# Side-chain changes in an antibody Fv modelled against ribonuclease P protein

The target is the protein component of ribonuclease P from Bacillota: MKFTVTIKRNHEFQRLYHKGKSAVTPYLALYCRKNRRMENRLGLTVGKKVGGAVTRNRVRRRVREIYRLHEGELRPGYDIVVVARVKAAFATYRQLERSFLSLADKLGLKAREAGEP

The starting Fv, with each chain numbered sequentially, is: VH: EVQLQESGPSLVKPSQTLSLTCSVTGDVQSIYFLSWIRKFPGNKLEYMGYIDYDGDTNYHPSLKSRISITRDTSKNQYYLQLNSVTTEDTATYYCASLLLGVWGAGTTVTVSS VL: DIVLTQSPATLSVTPGDSVSLSCRASQSINNFLHWYQQKSHESPRLLIKYASTLESGIPSRFSGSGSGTDFTLSINSVETEDFGMYFCQQTGGVPPTFGGGTKLEIK

This is the structural model for those sequences.
Amino acid sequence: MKFTVTIKRNHEFQRLYHKGKSAVTPYLALYCRKNRRMENRLGLTVGKKVGGAVTRNRVRRRVREIYRLHEGELRPGYDIVVVARVKAAFATYRQLERSFLSLADKLGLKAREAGEP
Amino acid sequence: EVQLQESGPSLVKPSQTLSLTCSVTGDVQSIYFLSWIRKFPGNKLEYMGYIDYDGDTNYHPSLKSRISITRDTSKNQYYLQLNSVTTEDTATYYCASLLLGVWGAGTTVTVSS
Amino acid sequence: DIVLTQSPATLSVTPGDSVSLSCRASQSINNFLHWYQQKSHESPRLLIKYASTLESGIPSRFSGSGSGTDFTLSINSVETEDFGMYFCQQTGGVPPTFGGGTKLEIK
Repeated sequence: MKFTVTIKRNHEFQRLYHKGKSAVTPYLALYCRKNRRMENRLGLTVGKKVGGAVTRNRVRRRVREIYRLHEGELRPGYDIVVVARVKAAFATYRQLERSFLSLADKLGLKAREAGEP
Repeated sequence: EVQLQESGPSLVKPSQTLSLTCSVTGDVQSIYFLSWIRKFPGNKLEYMGYIDYDGDTNYHPSLKSRISITRDTSKNQYYLQLNSVTTEDTATYYCASLLLGVWGAGTTVTVSS
Repeated sequence: DIVLTQSPATLSVTPGDSVSLSCRASQSINNFLHWYQQKSHESPRLLIKYASTLESGIPSRFSGSGSGTDFTLSINSVETEDFGMYFCQQTGGVPPTFGGGTKLEIK
């Protein structure tokens, strides 16, 4: 990741859940909040209801890879938490990718394009 | 490509307000944070603060009582005001996008009676 | 604030020498350390971003290494246009901070 650090502490996740903006699809929930940094921070949550350890690790790996590939399309200066929902265990990579990108757009996380207001 | 250029007075009297302008040309939309940095005699650099593209500011705590960073998006200009200056505020002032690594050429301001 | 300590303060070399400049952070900043060159009367020029990524247009004789607290800028075979000030800058903590600089001068 170029300009993103991992969120590791529980209180940072809890702040986003309580004070952040959020949106959901059948596969993912996204929480975000402006930070005071010039860079992004990313947290991933894949709960036990998603499946066993192998399934949870696969979902986590896919969501992290989707973030890495699209990091350049995001605005800097946000804390972001992605929560995998139960249906994420049965999603294709493409379904997870479209889900993530639609949530990022809905929450205003997409980078501005040159020349657009 | 984005270009930054500082402008303003080169001499300011103690207790007055220092006012500087940063003009942006080129890919103006690529600037998410516009920062002000100053370089003292002796080459020490000090981060002063930023304004982001939503207009939210973040100031260094040591300057918070005296500093104001504003912008005019219609002119692609950013402004620094530093109140109640002393001779210790003598420095070269830069505007920069630290995320892009792009700086203006700097403008030297002397605070003197 | 995160303190960046650069050493040495001055480095006198002959063109063709290879050199290393040090930047040490007072706490971990992961790889969020950037290197700049500044010549007299010019704006700072970004050389290396995120500890080791060479900025577009910068000669390959420049390289960066390190993570956490210890960082190095290396110049392989110094050229005459390389003389000037070098400083590190971090974005791993708030606020961003700068090193005191290393002056690279001709012997």

All structures here are computed, as is every verdict on whether a change helps, hurts or leaves binding alone; nothing was measured.

## 1. H:Phe33Tyr + H:Tyr53Leu

H: and L: mark the binder's heavy and light chains; target residues carry no prefix. H:Phe33, in CDR-H1, rests against Met38 and Pro76. H:Tyr53, in CDR-H2, hydrogen-bonds to Arg75 and packs against it and Arg112.

The variant ranks worse, so the starting design remains the current lead. H:Tyr33 trades its packing for a hydrogen bond to the Pro76 backbone, and H:Leu53 touches only Arg112. One new polar contact probably cannot repay these losses.

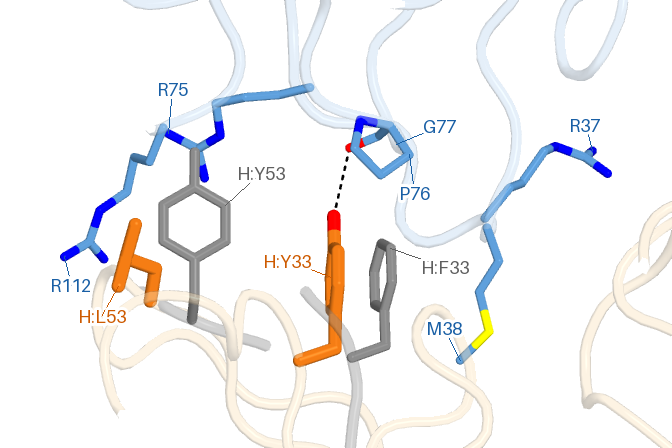
H:Phe33Tyr and H:Tyr53Leu near Met38, Arg75, Pro76 and Arg112, with old side chains gray, new ones orange and target residues blue. The close-ups each come from a single predicted structure, whose polar contacts are dashed; a bond that most other predictions lack is treated as absent in the text.

## 2. H:Asp54Gln + L:Tyr50His

H:Asp54 forms salt bridges with Lys34 and Arg75, while L:Tyr50, in CDR-L2, lies against Lys2.

Predicted binding is far weaker, and both changes are dropped. The complex cannot be modelled reliably, so new contacts are unknown. Removing a negative charge between two basic residues is a plausible cause, though the histidine may contribute.

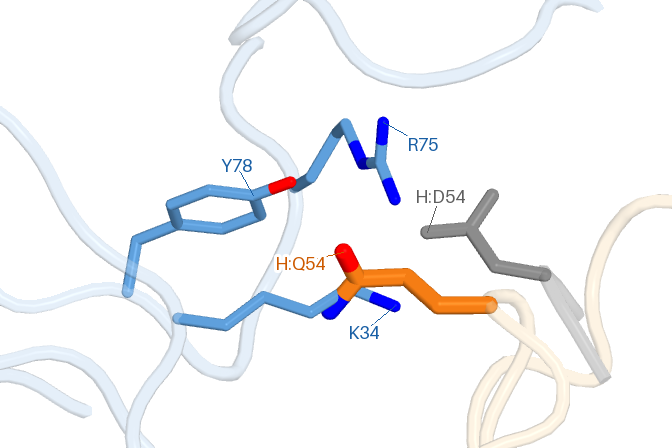
H:Asp54Gln beside Lys34, Arg75 and Tyr78, with the variant laid onto the earlier design's pose.

## 3. H:Val28Ile + L:Phe32Ile

H:Val28 has no consistent contact with the target. L:Phe32, in CDR-L1, packs against Val5 and Glu39.

A predicted gain makes this variant the current lead. H:Ile28 grazes Arg112, and L:Ile32 keeps the Val5 contact but leaves Glu39. These small differences do not explain the gain.

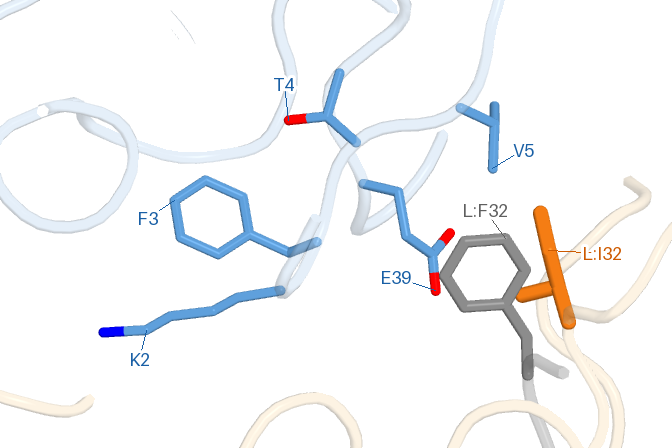
L:Phe32Ile near Phe3, Val5 and Glu39.

## 4. H:Ile31Pro + L:Tyr50Asp

The H:Ile31 backbone hydrogen-bonds to Arg112. L:Tyr50 now hydrogen-bonds to the Lys2 backbone and leans on Glu39.

The calculation strongly disfavors the pair, and the lead stands. H:Pro31 loses its hold on Arg112, and H:Tyr32 and H:Tyr53 also lose contacts there. L:Asp50 puts a negative charge close to Glu39. Proline's constrained backbone and repulsion between carboxylates could both be responsible.

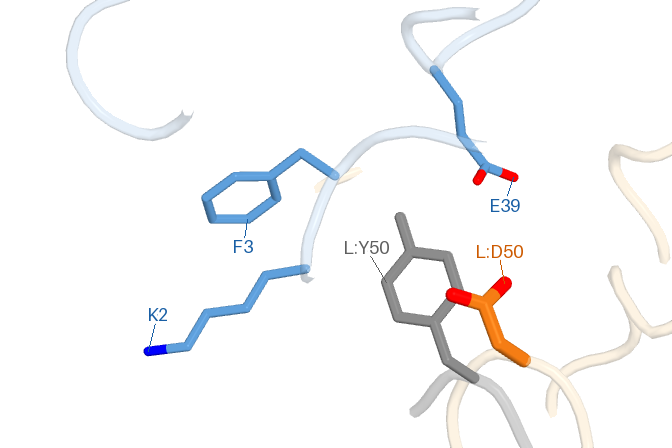
L:Tyr50Asp with Lys2, Phe3 and Glu39.

## 5. H:Phe33Tyr + H:Ser35Ile

H:Phe33 covers Met38 and Pro76, whereas nearby H:Ser35 only brushes Met38.

The result is a predicted loss, and neither change is kept. Both new side chains pack against Met38, but H:Tyr33 leaves Pro76, and H:Tyr47 and H:Leu98 lose Met38. Added bulk seems to displace existing partners in an already filled pocket.

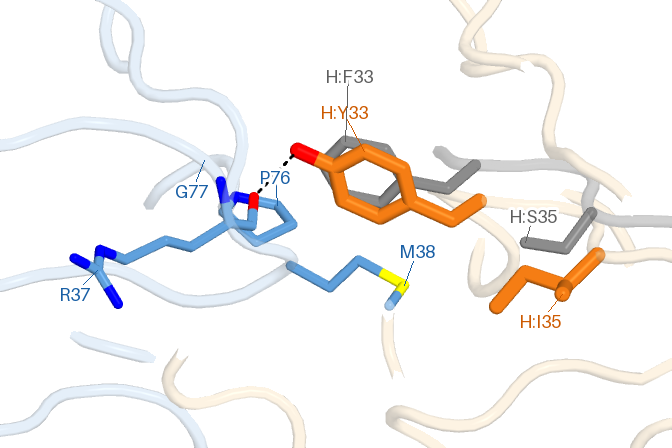
H:Phe33Tyr and H:Ser35Ile around Met38 and Pro76.

## 6. H:Gln29Lys + H:Phe33Trp

H:Gln29 hydrogen-bonds through its backbone to Arg112; it also packs against Glu116 and bonds to that residue's backbone. H:Phe33 sits on Met38 and Pro76.

This pair is predicted to be harmful and is set aside. H:Lys29 retains only the Arg112 bond. H:Trp33 extends to Gly77, but the H:Asp54–Arg75 salt bridge and the L:Thr91–Glu39 hydrogen bond disappear. The larger ring may shift the target away from polar partners.

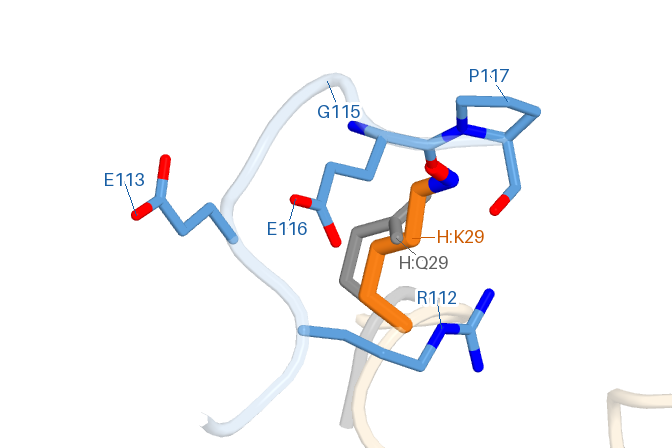
H:Gln29Lys beside the target segment from Arg112 to Pro117.

## 7. L:Asn30Glu + L:Val94Met

L:Asn30 makes no lasting target contact, and L:Val94, in CDR-L3, rests on Arg37.

Predicted binding is stronger, and the variant takes the lead. L:Glu30 lightly touches Thr6 and Lys8, L:Met94 stays on Arg37, and L:Tyr50 gains a hydrogen bond to Glu39. The H:Tyr47–Met38 and H:Asp54–Arg75 contacts lapse. An acid may suit this basic target, and flexible methionine may fit better along the arginine.

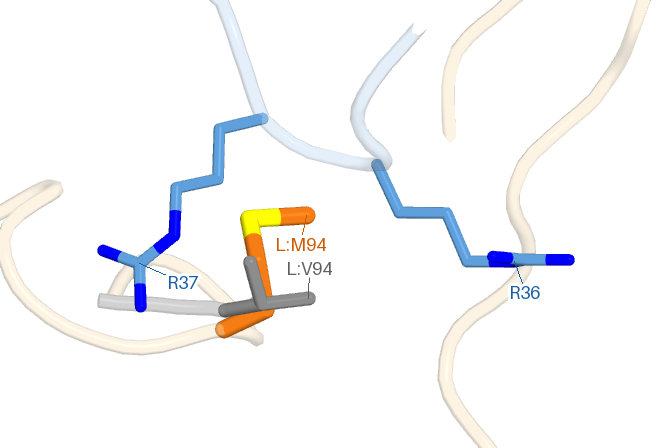
L:Val94Met next to Arg36 and Arg37.

## 8. H:Leu99Lys + L:Gly92Leu

H:Leu99, in CDR-H3, packs against Phe3, Met38 and Pro76. L:Gly92 makes a backbone hydrogen bond to Arg37.

The calculation favors the pair, which is carried forward. H:Lys99 still touches Pro76 while forming a salt bridge with Glu39 and a hydrogen bond to the Met38 backbone. L:Leu92 exchanges the Arg37 bond for packing on Val5. Elsewhere, H:Asp27 pairs with Arg112 and H:Asn58 bonds to the Arg36 backbone. Lysine's hydrocarbon stem and charged tip plausibly suit this mixed surface, though its share of the gain is unknown.

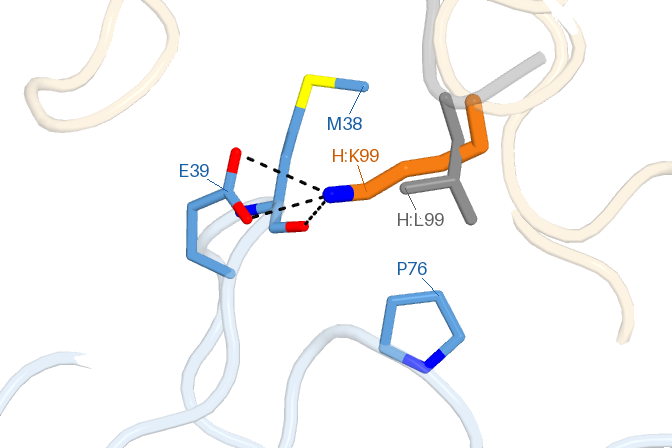
H:Leu99Lys with Met38, Glu39 and Pro76, the old binder laid onto the new pose.

## 9. H:Tyr53Asp + L:Tyr50Thr

H:Tyr53 lies against Arg75 and hydrogen-bonds to Tyr78. L:Tyr50 packs against Phe3 and Glu39 and hydrogen-bonds to the latter.

The variant ranks about level with the lead and is not adopted. H:Asp53 forms salt bridges with Arg75 and Arg112, but H:Asp27 loses its own to Arg112, and L:Thr50 keeps only Phe3. The gains and losses may cancel.

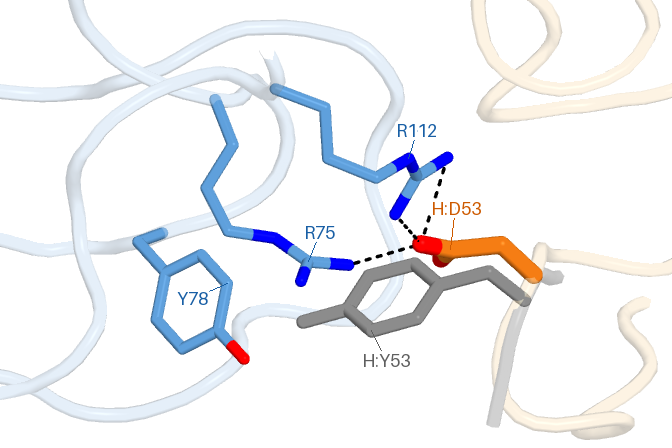
H:Tyr53Asp among Arg75, Tyr78 and Arg112.

## 10. H:Tyr53Ser + L:Ile32Asn + L:Tyr50Arg

H:Tyr53 contacts Arg75 and Tyr78, L:Ile32 now touches Glu39, and L:Tyr50 engages Phe3 and Glu39.

Predicted binding is weaker, so the lead is unchanged. H:Ser53 hydrogen-bonds to Arg75, L:Asn32 has no stable partner, and L:Arg50 lies along Lys2 and Phe3 without pairing with Glu39. Losing both light-chain contacts with Glu39 may matter, as may the vanished H:Asp27–Arg112 salt bridge.

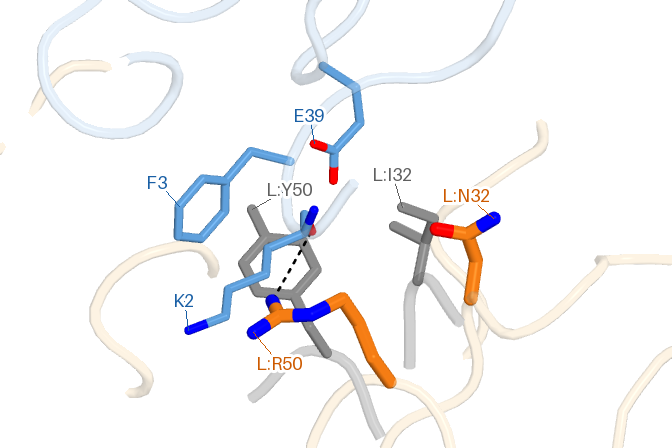
L:Tyr50Arg and L:Ile32Asn near Lys2, Phe3 and Glu39.

## 11. H:Tyr32Phe + H:Tyr53Lys + L:Ile29Val

H:Tyr32 packs against Arg75, Pro76 and Ala111 and hydrogen-bonds to the Arg112 backbone. H:Tyr53 contacts Arg75 and Tyr78, while L:Ile29 has no regular target partner.

The trio ranks better and becomes the current lead. H:Phe32 preserves the packing without the hydrogen bond, H:Lys53 merely skims Arg75 and Ala111, and L:Val29 stays out of contact. Nothing in these contacts accounts for the improvement.

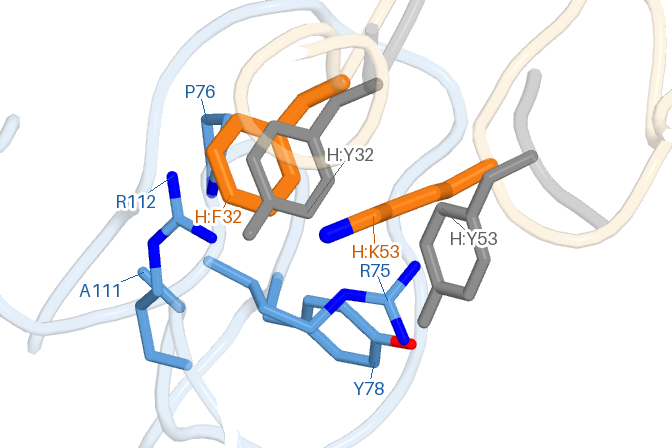
H:Tyr32Phe and H:Tyr53Lys near Arg75, Pro76, Tyr78, Ala111 and Arg112.

## 12. H:Phe32Tyr + L:Ile32Phe

Both changes restore starting residues. H:Phe32 rests on Arg75, Pro76 and Ala111, and L:Ile32 on Phe3 and Glu39.

The pair is predicted to be harmless but no improvement, so the lead stays. H:Tyr32 recovers its bond to Arg112, and L:Phe32 additionally reaches Thr4 and Val5. Unless the effects cancel, neither the hydroxyl nor the broader ring matters much here.

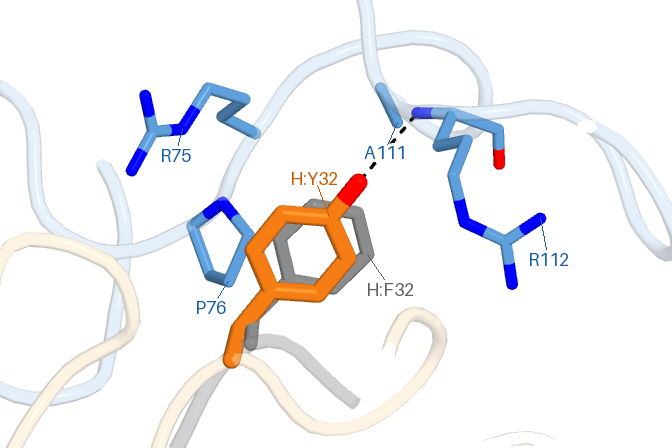
H:Phe32Tyr against Arg75, Pro76, Ala111 and Arg112.

## 13. H:Tyr50Arg + H:Asp56Asn

In CDR-H2, H:Tyr50 packs against Met38 and H:Asp56 forms a salt bridge with Lys34.

A large predicted loss rules the variant out, and its binding geometry is too uncertain to assign contacts. Both changes make the loop more positive opposite Lys34, Arg36 and Arg37, and one removes an aromatic wall beside Met38. Either effect could destabilize the complex.

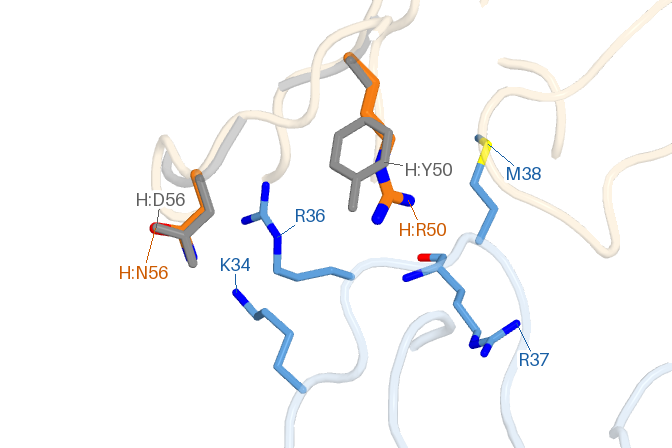
H:Tyr50Arg and H:Asp56Asn near Lys34, Arg36, Arg37 and Met38, with the variant laid onto the earlier design's pose.

## 14. H:Gln29Phe + H:Asp56Trp

H:Gln29 now only grazes Arg112 and Glu116, while H:Asp56 pairs with Lys34.

The calculation disfavors this variant, leaving the lead in place. H:Phe29 packs against Glu116 and Pro117, and H:Trp56 against Lys34 and Arg36. Aromatic contact with these largely charged residues is probably a poor substitute for the salt bridge.

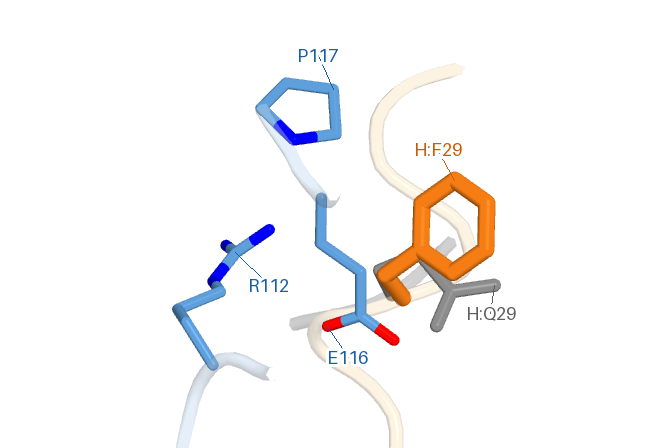
H:Gln29Phe beside Arg112, Glu116 and Pro117.

## 15. H:Gln29Glu + L:Pro96Val

Both contacts are marginal: H:Gln29 with Arg112 and Glu116, and L:Pro96 with Met38.

Predicted binding is essentially unchanged, and the lead is retained. H:Glu29 brushes Arg112 without forming a salt bridge, and L:Val96 remains at the edge of Met38. Similarly sized replacements seem to matter little where contact is so light.

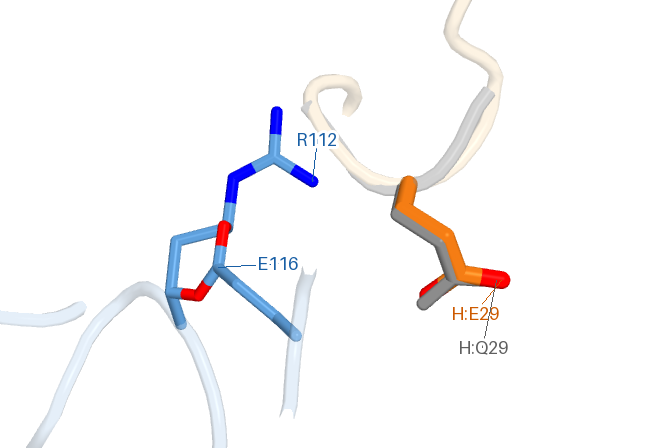
H:Gln29Glu near Arg112 and Glu116.

## 16. H:Thr57Ser + L:Ile32Trp

H:Thr57 hydrogen-bonds through its backbone to Arg36, and L:Ile32 packs against Phe3 and Glu39.

The variant ranks far worse and is discarded. H:Ser57 keeps the backbone bond. L:Trp32 touches the same residues as phenylalanine in variant 12, but the L:Asn31–Lys2 and L:Thr91–Glu39 hydrogen bonds are lost, along with L:Tyr50's packing on Glu39. The bulkier indole probably crowds its neighbors, although the serine cannot be excluded.

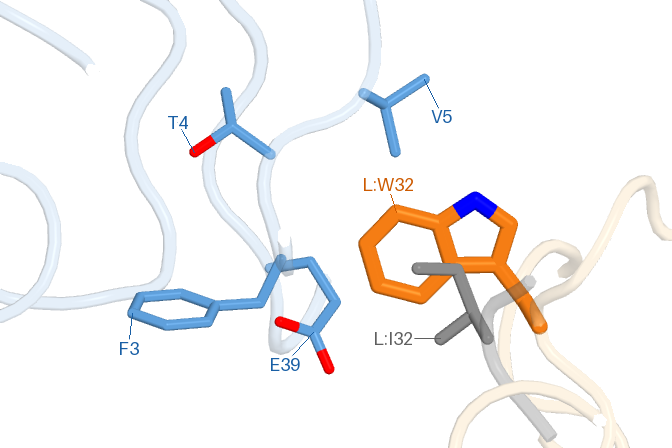
L:Ile32Trp against Phe3, Thr4, Val5 and Glu39.

## What the predictions favor

The best design is variant 11, which accumulates the changes from variants 3, 7, 8 and 11. It ranks far better than the start, and its interface is predicted with confidence.

Its sequence is: VH: EVQLQESGPSLVKPSQTLSLTCSVTGDIQSIFFLSWIRKFPGNKLEYMGYIDKDGDTNYHPSLKSRISITRDTSKNQYYLQLNSVTTEDTATYYCASLKLGVWGAGTTVTVSS VL: DIVLTQSPATLSVTPGDSVSLSCRASQSVENILHWYQQKSHESPRLLIKYASTLESGIPSRFSGSGSGTDFTLSINSVETEDFGMYFCQQTLGMPPTFGGGTKLEIK

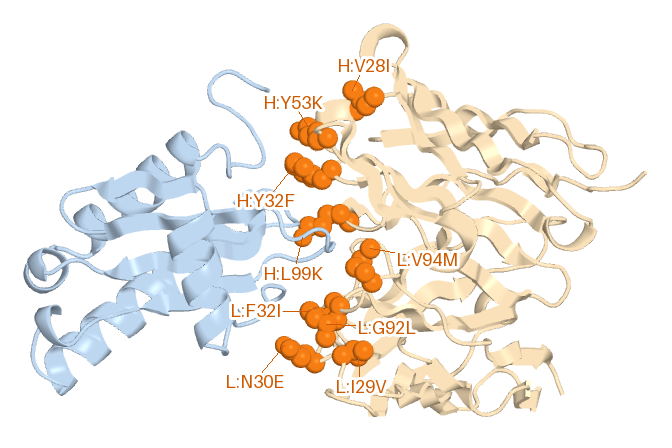
The whole final complex, with the target pale blue, the binder pale orange and side chains that differ from the start as orange spheres.

Every variant combines changes, so preferences at single positions are inferences. The predictions favor a snug hydrophobic pocket for Met38, built from H:Phe33, H:Tyr47, H:Tyr50, H:Leu98 and L:Met94, with aromatic rings at H:32 and H:33 covering Pro76. Around it they favor acids facing the target's basic residues: H:Asp52, H:Asp54 and H:Asp56 at Lys34, H:Asp54 also at Arg75, and H:Asp27 at Arg112. H:Thr57 and H:Asn58 add hydrogen bonds at Arg36.

Glu39 is best served by the hydroxyls of L:Tyr50 and L:Thr91, with a moderately sized hydrophobic residue at L:32 and L:Leu92 reaching Val5. H:Lys99 is retained, though its salt bridge is not a steady feature of the final model. H:53 accommodates tyrosine, aspartate or lysine.

The calculations argue against extra bulk at H:33 and H:35, tryptophan at L:32, proline at H:31, an acid beside Glu39, and removing the CDR-H2 aspartates. New contacts offer little predicted benefit when they displace established ones.